How does a small protein grip a helix whose face offers mostly alanine, glycine and leucine, with charged side chains along its edges? That is the problem posed by this site on a DUF2384 domain-containing protein from Hyphomicrobiales, and the candidate is a 65-residue minibinder. All structures and outcomes here are model predictions, untested by experiment.

Target sequence: MSNLARKQTADNLRGRAGILAEAEAAALSGSALRLAPSRVKAALAPHFDANEIESVVAPHRTLQRRVARGEALTEDESDRAVRLARIADHAERVFGDSDKAGRWLRKPVPALHGRTPVELLQTETGARKVEDELIRIDHGIFG

Starting binder: MSVIELLAEALENPNLSPEVRERAYRLLEAYGRGEAENDPEFFRALMEVLQAIYREIEKEERERQ

Folding the sequences together gives this model.
């Protein structure tokens, strides 16, 4: 057994894959998902900076208060964190490269009427538009 | 990566507590028998085990520092 294989397993559980797996299990059991703020920050940090996370998940003051009090995020805040994780995961699959995915998420996109994907992720409707564009890019890459 | 693949990978970690390892193993066995994948209680237990594994990994990382 290599140390690299063990590290990759721990990284998967700590990162987006773990959050997405937990969200799936919560949905299929009808359970509320309430993620720890620190876990969300760590899992999303590869693709989103603190300001971007705070613009979507919960305001800075709210996140600081939850950390200070040892409180989990609400269901709604956790759902918004899952939204970011899902989109980052999708973008990484489409572009094949974490840096390229991160750059695309922050640049104005003509098909999104000059908005950036990160701006649109503040709402479920905006996230749907971002996902539709990722699907179109992926299809065009192979089509 | 699927939830089940993630759980199976976690079982290869020798540092999991015996209690969490046993819970994870039982869930994989139930899944493999086809007995539980449509049962909401299976997915609740799965969610709880994933949370427990995450906490143990986080604790291990703190202790290494």
């Amino acid at each position: 057994m290599s140390n690299l294989a063990r590290k990759q397993t721990a990284d998967n559980l700590r990162g987006r894959a773990g959050i997405l797996a937990e969200a799936e299990a919560a949905a299929l059991s009808g359970s509320a998902l309430r993620l720890a703020p620190s876990r969300v920050k760590a899992a999303l940090a590869p693709h989103f900076d603190a300001n971007e996370i705070e613009s979507v998940v919960a305001p800075h003051r709210t996140l600081q208060r939850r950390v200070a009090r040892g409180e989990a995020l609400t269901e709604d805040e956790s759902d918004r964190a899952v939204r970011l994780a899902r989109i980052a995961d999708h973008a990484e699959r489409v572009f094949g490269d974490s840096d390229k995915a991160g750059r695309w998420l922050r640049k104005p996109v003509p098909a999104l009427h000059g908005r950036t994907p990160v701006e649109l992720l503040q709402t479920e409707t905006g996230a749907r538009k971002v996902e539709d564009e990722l699907i179109r890019i992926d299809h065009g890459i192979f089509g | 990566m699927s939830v089940i693949e993630l759980l199976a990978e976690a079982l290869e970690n020798p540092n999991l507590s015996p209690e969490v390892r046993e819970r994870a193993y039982r869930l994989l066995e139930a899944y493999g028998r086809g007995e539980a994948e449509n049962d909401p209680e299976f997915f609740r237990a799965l969610m709880e085990v994933l949370q427990a594994i995450y906490r143990e990994i986080e604790k291990e990382e703190r202790e290494r520092q």

The binder meets the site mainly with its first and third helices. Each variant is built on the running best and compared with it. Residues belong to the binder unless marked as the target's.

What follows from p.Leu6Phe + p.Asn13Tyr, when Leu6 in helix 1 lies against target Asn12, Leu13 and Ala17, and loop residue Asn13 has no steady partner?

Prediction: The variant ranks far better and becomes the running best. Phe6 covers target Leu13, Ala17, Gly18 and Ala21, while Tyr13 meets target Arg6, Thr9 and Ala10. Glu61 also gains a salt bridge to target Arg6. Flat rings probably suit this surface of small side chains, though neither swap can be credited alone.

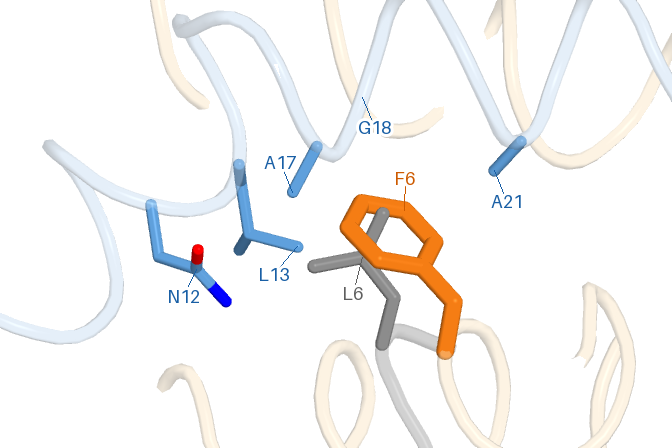
p.Leu6Phe near target Leu13, Ala17, Gly18 and Ala21, with the old side chain gray, the new orange and target residues blue. In every panel, a dashed line is a polar contact in that particular model; the discussion ignores those that don't recur across predictions.

Glu12 in helix 1 grazes target Met1, while Glu61 in helix 3 pairs with target Arg6 and touches target Ala10 and Arg14. How does p.Glu12Asp + p.Glu61Asp fare?

Prediction: It ranks worse and is dropped. Asp12 rests on target Met1, and Asp61 pairs with target Arg14 instead. Charge is conserved, so shorter reach is the likely cost.

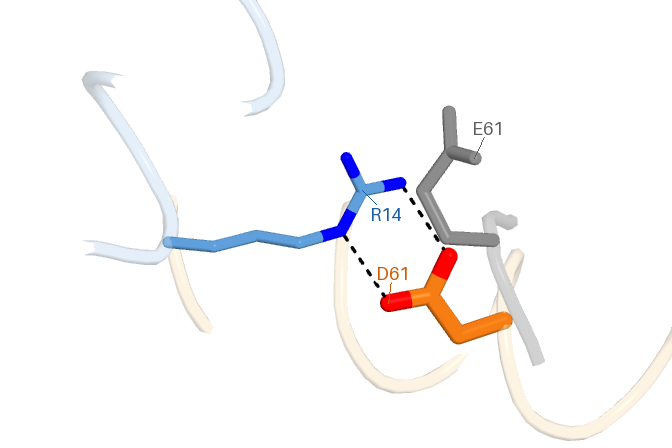
p.Glu61Asp beside target Arg14, with the old binder overlaid on the new pose.

What does p.Phe6Tyr + p.Phe43Trp do, given that Phe6 covers target Leu13, Ala17, Gly18 and Ala21, and Phe43 in helix 3 meets target Leu28 and Ser29?

Prediction: It is expected to help, and both swaps join the running best. Tyr6 keeps the ring's contacts and hydrogen-bonds to the backbone of target Leu13. Trp43 extends its coverage to target Ala25. The hydroxyl, the broader ring or both may be responsible.

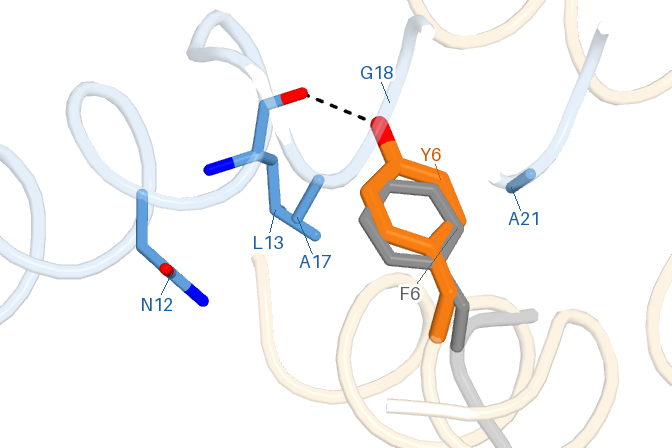
p.Phe6Tyr among target Leu13, Ala17, Gly18 and Ala21.

Ala10 in helix 1 sits against target Leu13, and Met47 in helix 3 against target Ala26, Ser31 and Leu33. What comes of p.Ala10Val + p.Met47Lys?

Prediction: A large predicted loss. Val10 has no steady contact, and nearby Tyr13 leaves target Arg6 and Thr9. Lys47 lies on target Ala25 and Ala26 and hydrogen-bonds to the target's Ser31 and Ala32 backbone. Those bonds may not repay crowding by valine or placing a charge on a nonpolar patch.

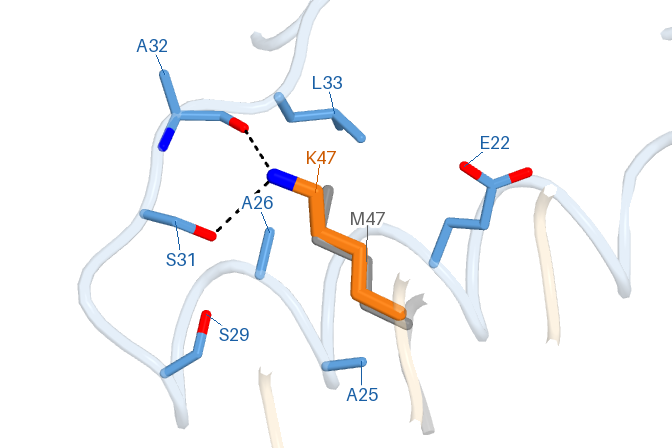
p.Met47Lys near target Ala25, Ala26, Ser31, Ala32 and Leu33.

How does p.Arg44Leu + p.Glu61Asp compare, where Arg44 in helix 3 skims target Ser29 and Ser31, and Glu61 pairs with target Arg6?

Prediction: It ranks far worse. Leu44 stays peripheral, while Asp61 again switches to target Arg14, and Tyr13 again loses target Arg6. The repetition suggests that glutamate's length matters, although the leucine may add its own cost.

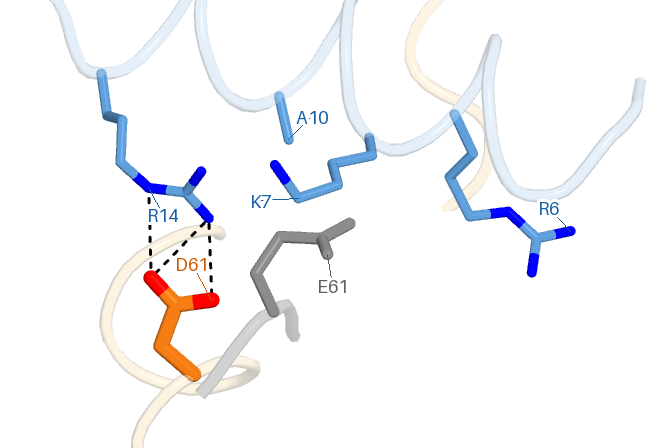
p.Glu61Asp with target Arg6, Lys7, Ala10 and Arg14.

Met1, at the binder's tip, brushes target Asn12. Glu9 in helix 1 hydrogen-bonds to that residue and touches target Leu13. What is the effect of p.Met1Phe + p.Glu9Gln?

Prediction: The rank is about the same, and the running best stands. Phe1 reaches target Ala17, Leu20 and Ala21, while Gln9 loses the hydrogen bond and only grazes target Leu13. The changes may cancel, or both may matter little.

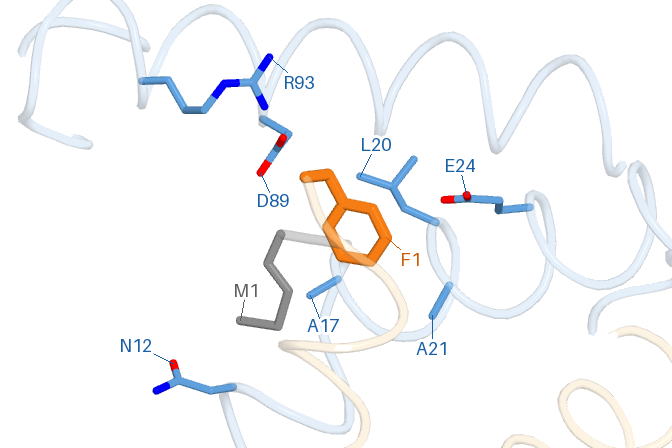
p.Met1Phe with target Asn12, Ala17, Leu20 and Ala21.

Trp43 spans target Ala25, Leu28 and Ser29. Where does p.Trp43Tyr rank?

Prediction: About level, so tryptophan stays. Tyr43 holds target Leu28 and Ser29 but gives up target Ala25. Either ring appears adequate, which hints that the extra contact is worth little.

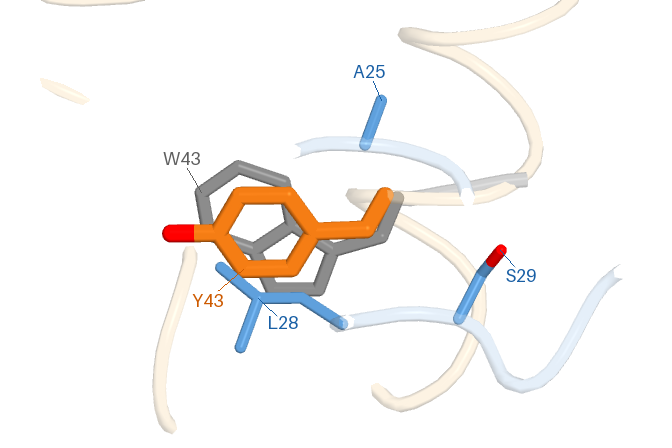
p.Trp43Tyr beside target Ala25, Leu28 and Ser29.

What happens with p.Met1Asn + p.Ala10His, replacing a faint contact with target Asn12 and a close one with target Leu13?

Prediction: The pair is computed to be strongly unfavorable. Asn1 and Ser2 hydrogen-bond to target Glu24, and His10 touches target Thr9, Asn12 and Leu13, but Glu9 loses its contacts. The added contacts do not explain the loss; histidine may be too bulky where the helices meet.

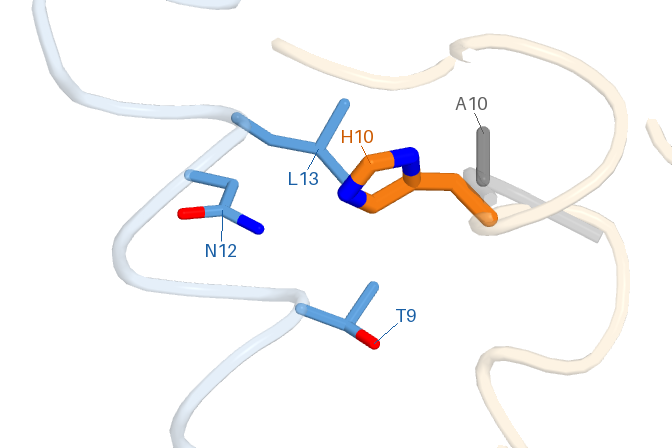
p.Ala10His against target Thr9, Asn12 and Leu13.

Leu46 in helix 3 hardly reaches target Ala25, and Glu61 lies by target Arg6 and Arg14. How does p.Leu46Tyr + p.Glu61Lys perform?

Prediction: It is expected to hurt badly. Tyr46 adds no firm contact, and Lys61 gives up the salt bridge and brings a positive charge close to target Arg14. Repulsion is a plausible cause, though the tyrosine may contribute.

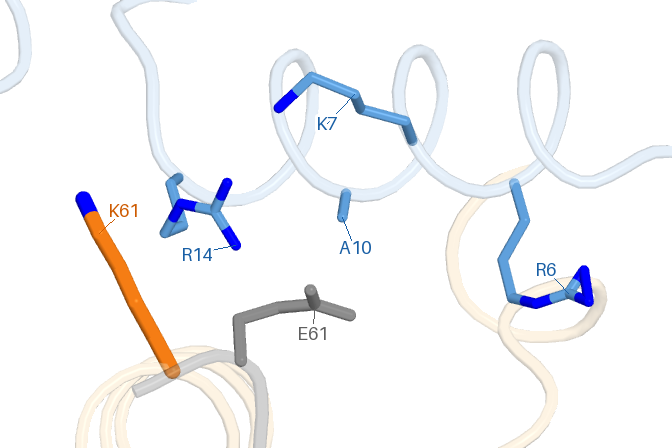
p.Glu61Lys near target Arg6, Lys7, Ala10 and Arg14.

With Ala10 on target Leu13 and Tyr13 across target Arg6, Thr9 and Ala10, what does p.Ala10Asn + p.Tyr13Leu bring?

Prediction: A large predicted loss. Asn10 only brushes target Arg14, Leu13 on the binder finds no steady partner, and Tyr6 loses its hold on target Leu13. Together, the swaps seem to unseat this end of the interface.

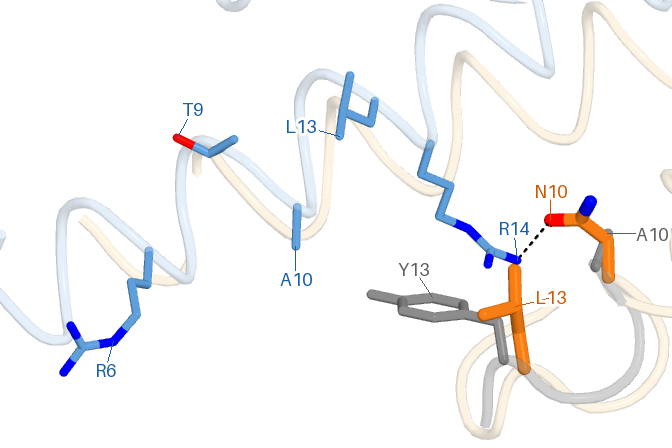
p.Ala10Asn + p.Tyr13Leu with target Arg6, Thr9, Ala10, Leu13 and Arg14.

Glu9 contacts target Asn12 and Leu13, while Gln51 in helix 3 just reaches target Glu22. What results from p.Glu9Leu + p.Gln51Gly?

Prediction: The pair is computed to be roughly neutral and is not kept. Leu9 rests on target Thr9 and Leu13, and Gly51 remains marginal. Nonpolar contact may replace the lost hydrogen bond, and the Gln51 side chain seems dispensable.

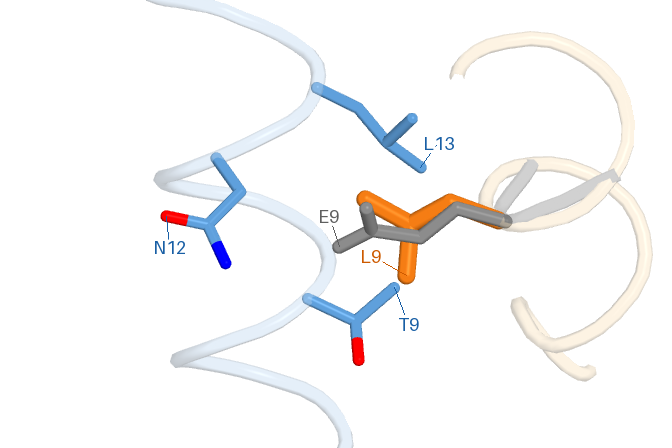
p.Glu9Leu beside target Thr9, Asn12 and Leu13.

What about p.Leu50Val + p.Glu61Gln, when Leu50 in helix 3 covers target Ala21 and Glu22, and Glu61 pairs with target Arg6?

Prediction: This variant ranks worse. Val50 keeps the same partners, while Gln61 touches target Arg14 but forms no salt bridge. The missing charge could explain it, as could valine's smaller size and weaker preference for helices.

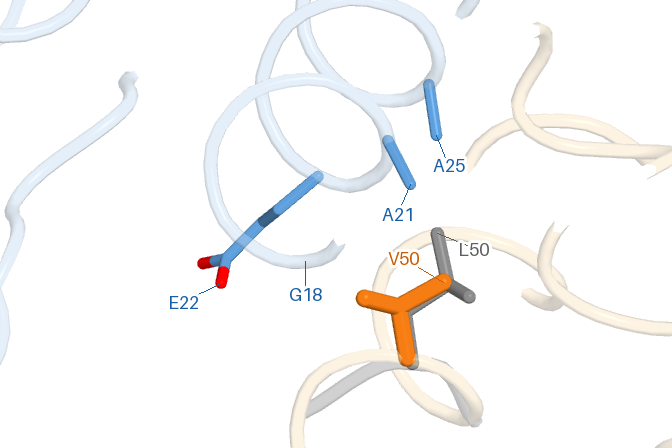
p.Leu50Val near target Gly18, Ala21, Glu22 and Ala25.

Met47 reaches target Ala26, Ser31 and Leu33, and Gln51 skims target Glu22. How does p.Met47Leu + p.Gln51Leu turn out?

Prediction: It is computed to be unfavorable. Leu47 sits on target Glu22, Ala25 and Ala26, and Leu51 only grazes target Glu22 and Arg39. Methionine's long, flexible chain may follow the surface beyond the target helix better than branched leucine does.

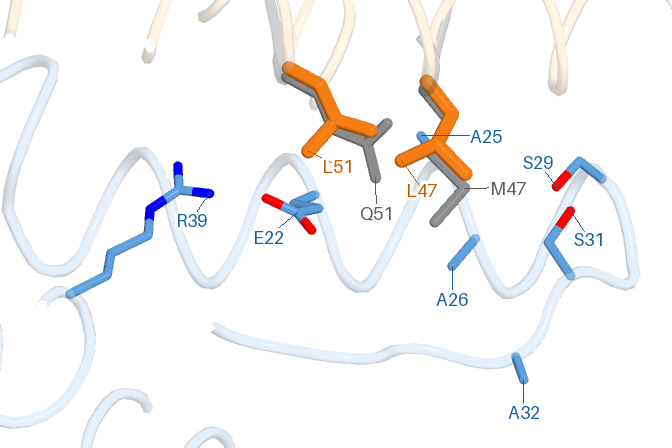
p.Met47Leu + p.Gln51Leu with target Glu22, Ala25, Ala26, Ser31 and Arg39.

Ala10 touches target Leu13, and Glu58 in helix 3 forms a salt bridge with target Arg14. What is expected of p.Ala10Arg + p.Glu58Asn?

Prediction: It ranks far worse. Arg10 lies against target Asn12, Asn58 has no steady contact, and Tyr6 and Glu9 lose their hydrogen bonds. Every larger residue tried at position 10 accompanies a large loss, suggesting tight space, although each comes with another swap.

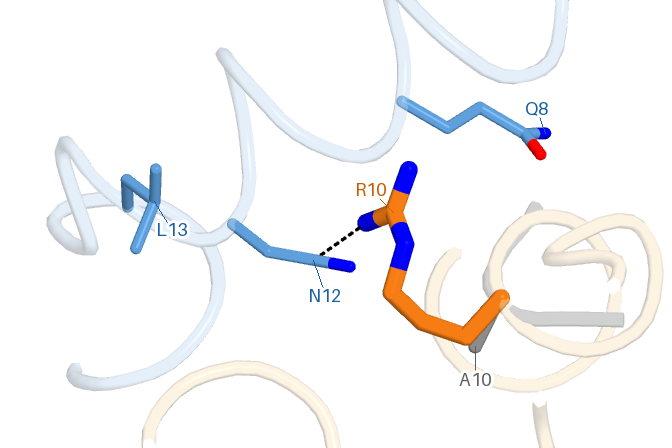
p.Ala10Arg beside target Gln8, Asn12 and Leu13.

Tyr6 lies along target Leu13, Ala17, Gly18 and Ala21, and Leu50 meets target Ala21 and Glu22. What does p.Tyr6Ala + p.Leu50Lys do?

Prediction: The predicted loss is large. The binder cannot be placed reliably on the target, so no new contacts can be assigned. Removing a ring and adding a charge probably disrupts the nonpolar center of the interface.

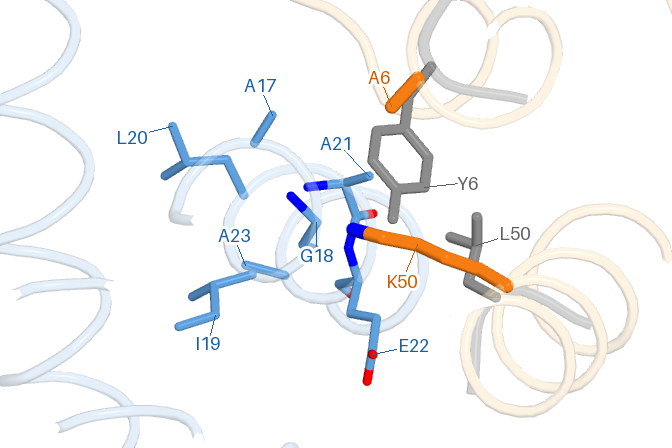
p.Tyr6Ala + p.Leu50Lys overlaid on the earlier design's pose, near target Ala17, Gly18, Ala21 and Glu22.

Tyr54 in helix 3 rests against target Arg14 and Arg39. How does p.Tyr54Asp fare?

Prediction: It is computed to be strongly unfavorable, even though Asp54 forms salt bridges with both arginines. Arginine offers a long chain and a flat head as well as a charge. A ring lying against these may be worth more than ion pairs that must compete with water.

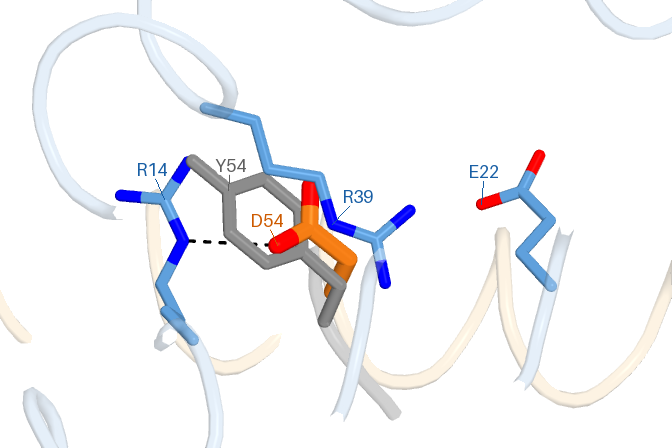
p.Tyr54Asp with target Arg14, Glu22 and Arg39.

Val3, early in helix 1, touches target Ala21 and Glu24, and its backbone hydrogen-bonds to the latter. What follows from p.Val3Ala?

Prediction: A predicted gain, carried into the running best. Ala3 keeps the same contacts. Elsewhere, Met47 trades target Leu33 for target Ala25, and Glu9 loses its partners. The contacts offer no clear explanation, but alanine's stronger preference for helices may help.

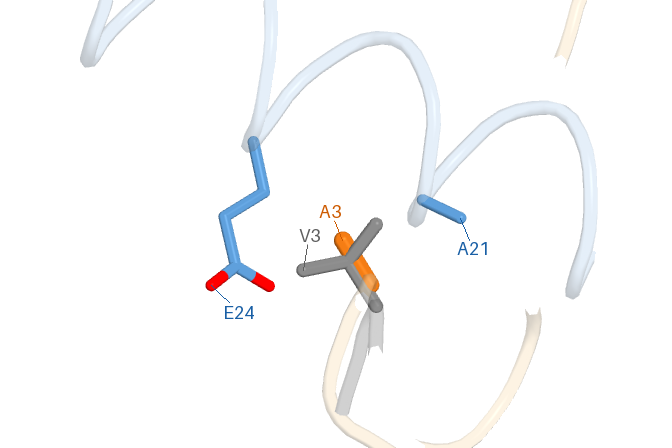
p.Val3Ala beside target Ala21 and Glu24.

Tyr54 still rests on target Arg14 and Arg39, while Glu58 now only brushes target Arg14. Where does p.Tyr54Ile + p.Glu58Arg rank?

Prediction: Far worse. Ile54 touches target Gly18, Glu22 and Arg39, while Arg58 hydrogen-bonds to target Ser38 and lies against target Arg39. Glu61 loses its salt bridge to target Arg6. Losing the ring is again a likely cost, perhaps compounded by positive charge near the arginines.

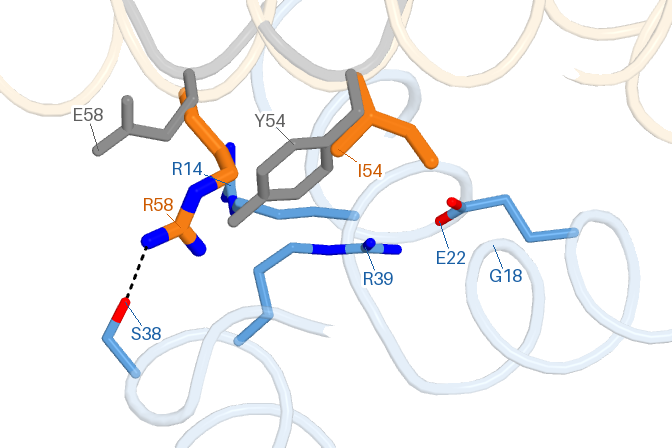
p.Tyr54Ile + p.Glu58Arg among target Arg14, Gly18, Glu22, Ser38 and Arg39.

The best design overall carries p.Val3Ala + p.Leu6Tyr + p.Asn13Tyr + p.Phe43Trp. It ranks far better than the start, and its interface is predicted with confidence.

Final binder: MSAIEYLAEALEYPNLSPEVRERAYRLLEAYGRGEAENDPEFWRALMEVLQAIYREIEKEERERQ

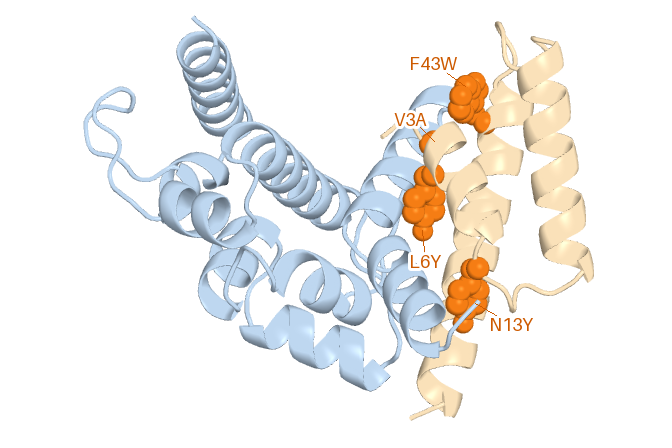
The final complex, with the target pale blue, the binder pale orange and side chains that differ from the start as orange spheres.

For this target, the predictions favor aromatic rings laid along its helix. Tyr6 covers the patch around target Gly18 and bonds to the backbone of target Leu13, while Tyr13 covers target Arg6, Thr9 and Ala10. Tryptophan or tyrosine at position 43 meets target Leu28 and Ser29, and Tyr54 lies against target Arg14 and Arg39. Around the rings, the predictions favor alanine at positions 3 and 10, flexible methionine at 47, leucine at 50, and glutamate at 61, long enough to pair with target Arg6. Only positions 3, 43 and 54 are examined by single swaps, so the other preferences are less certain.

Position 9 appears tolerant, and position 51 seems able to do without its side chain. The changes to avoid are bulk at 10, loss of the rings at 6, 13 or 54, positive charge at 47, 50, 58 or 61, and a shorter or neutral residue at 61. Where a side chain already fits well, the predictions give little reason to trade it for new hydrogen bonds or salt bridges.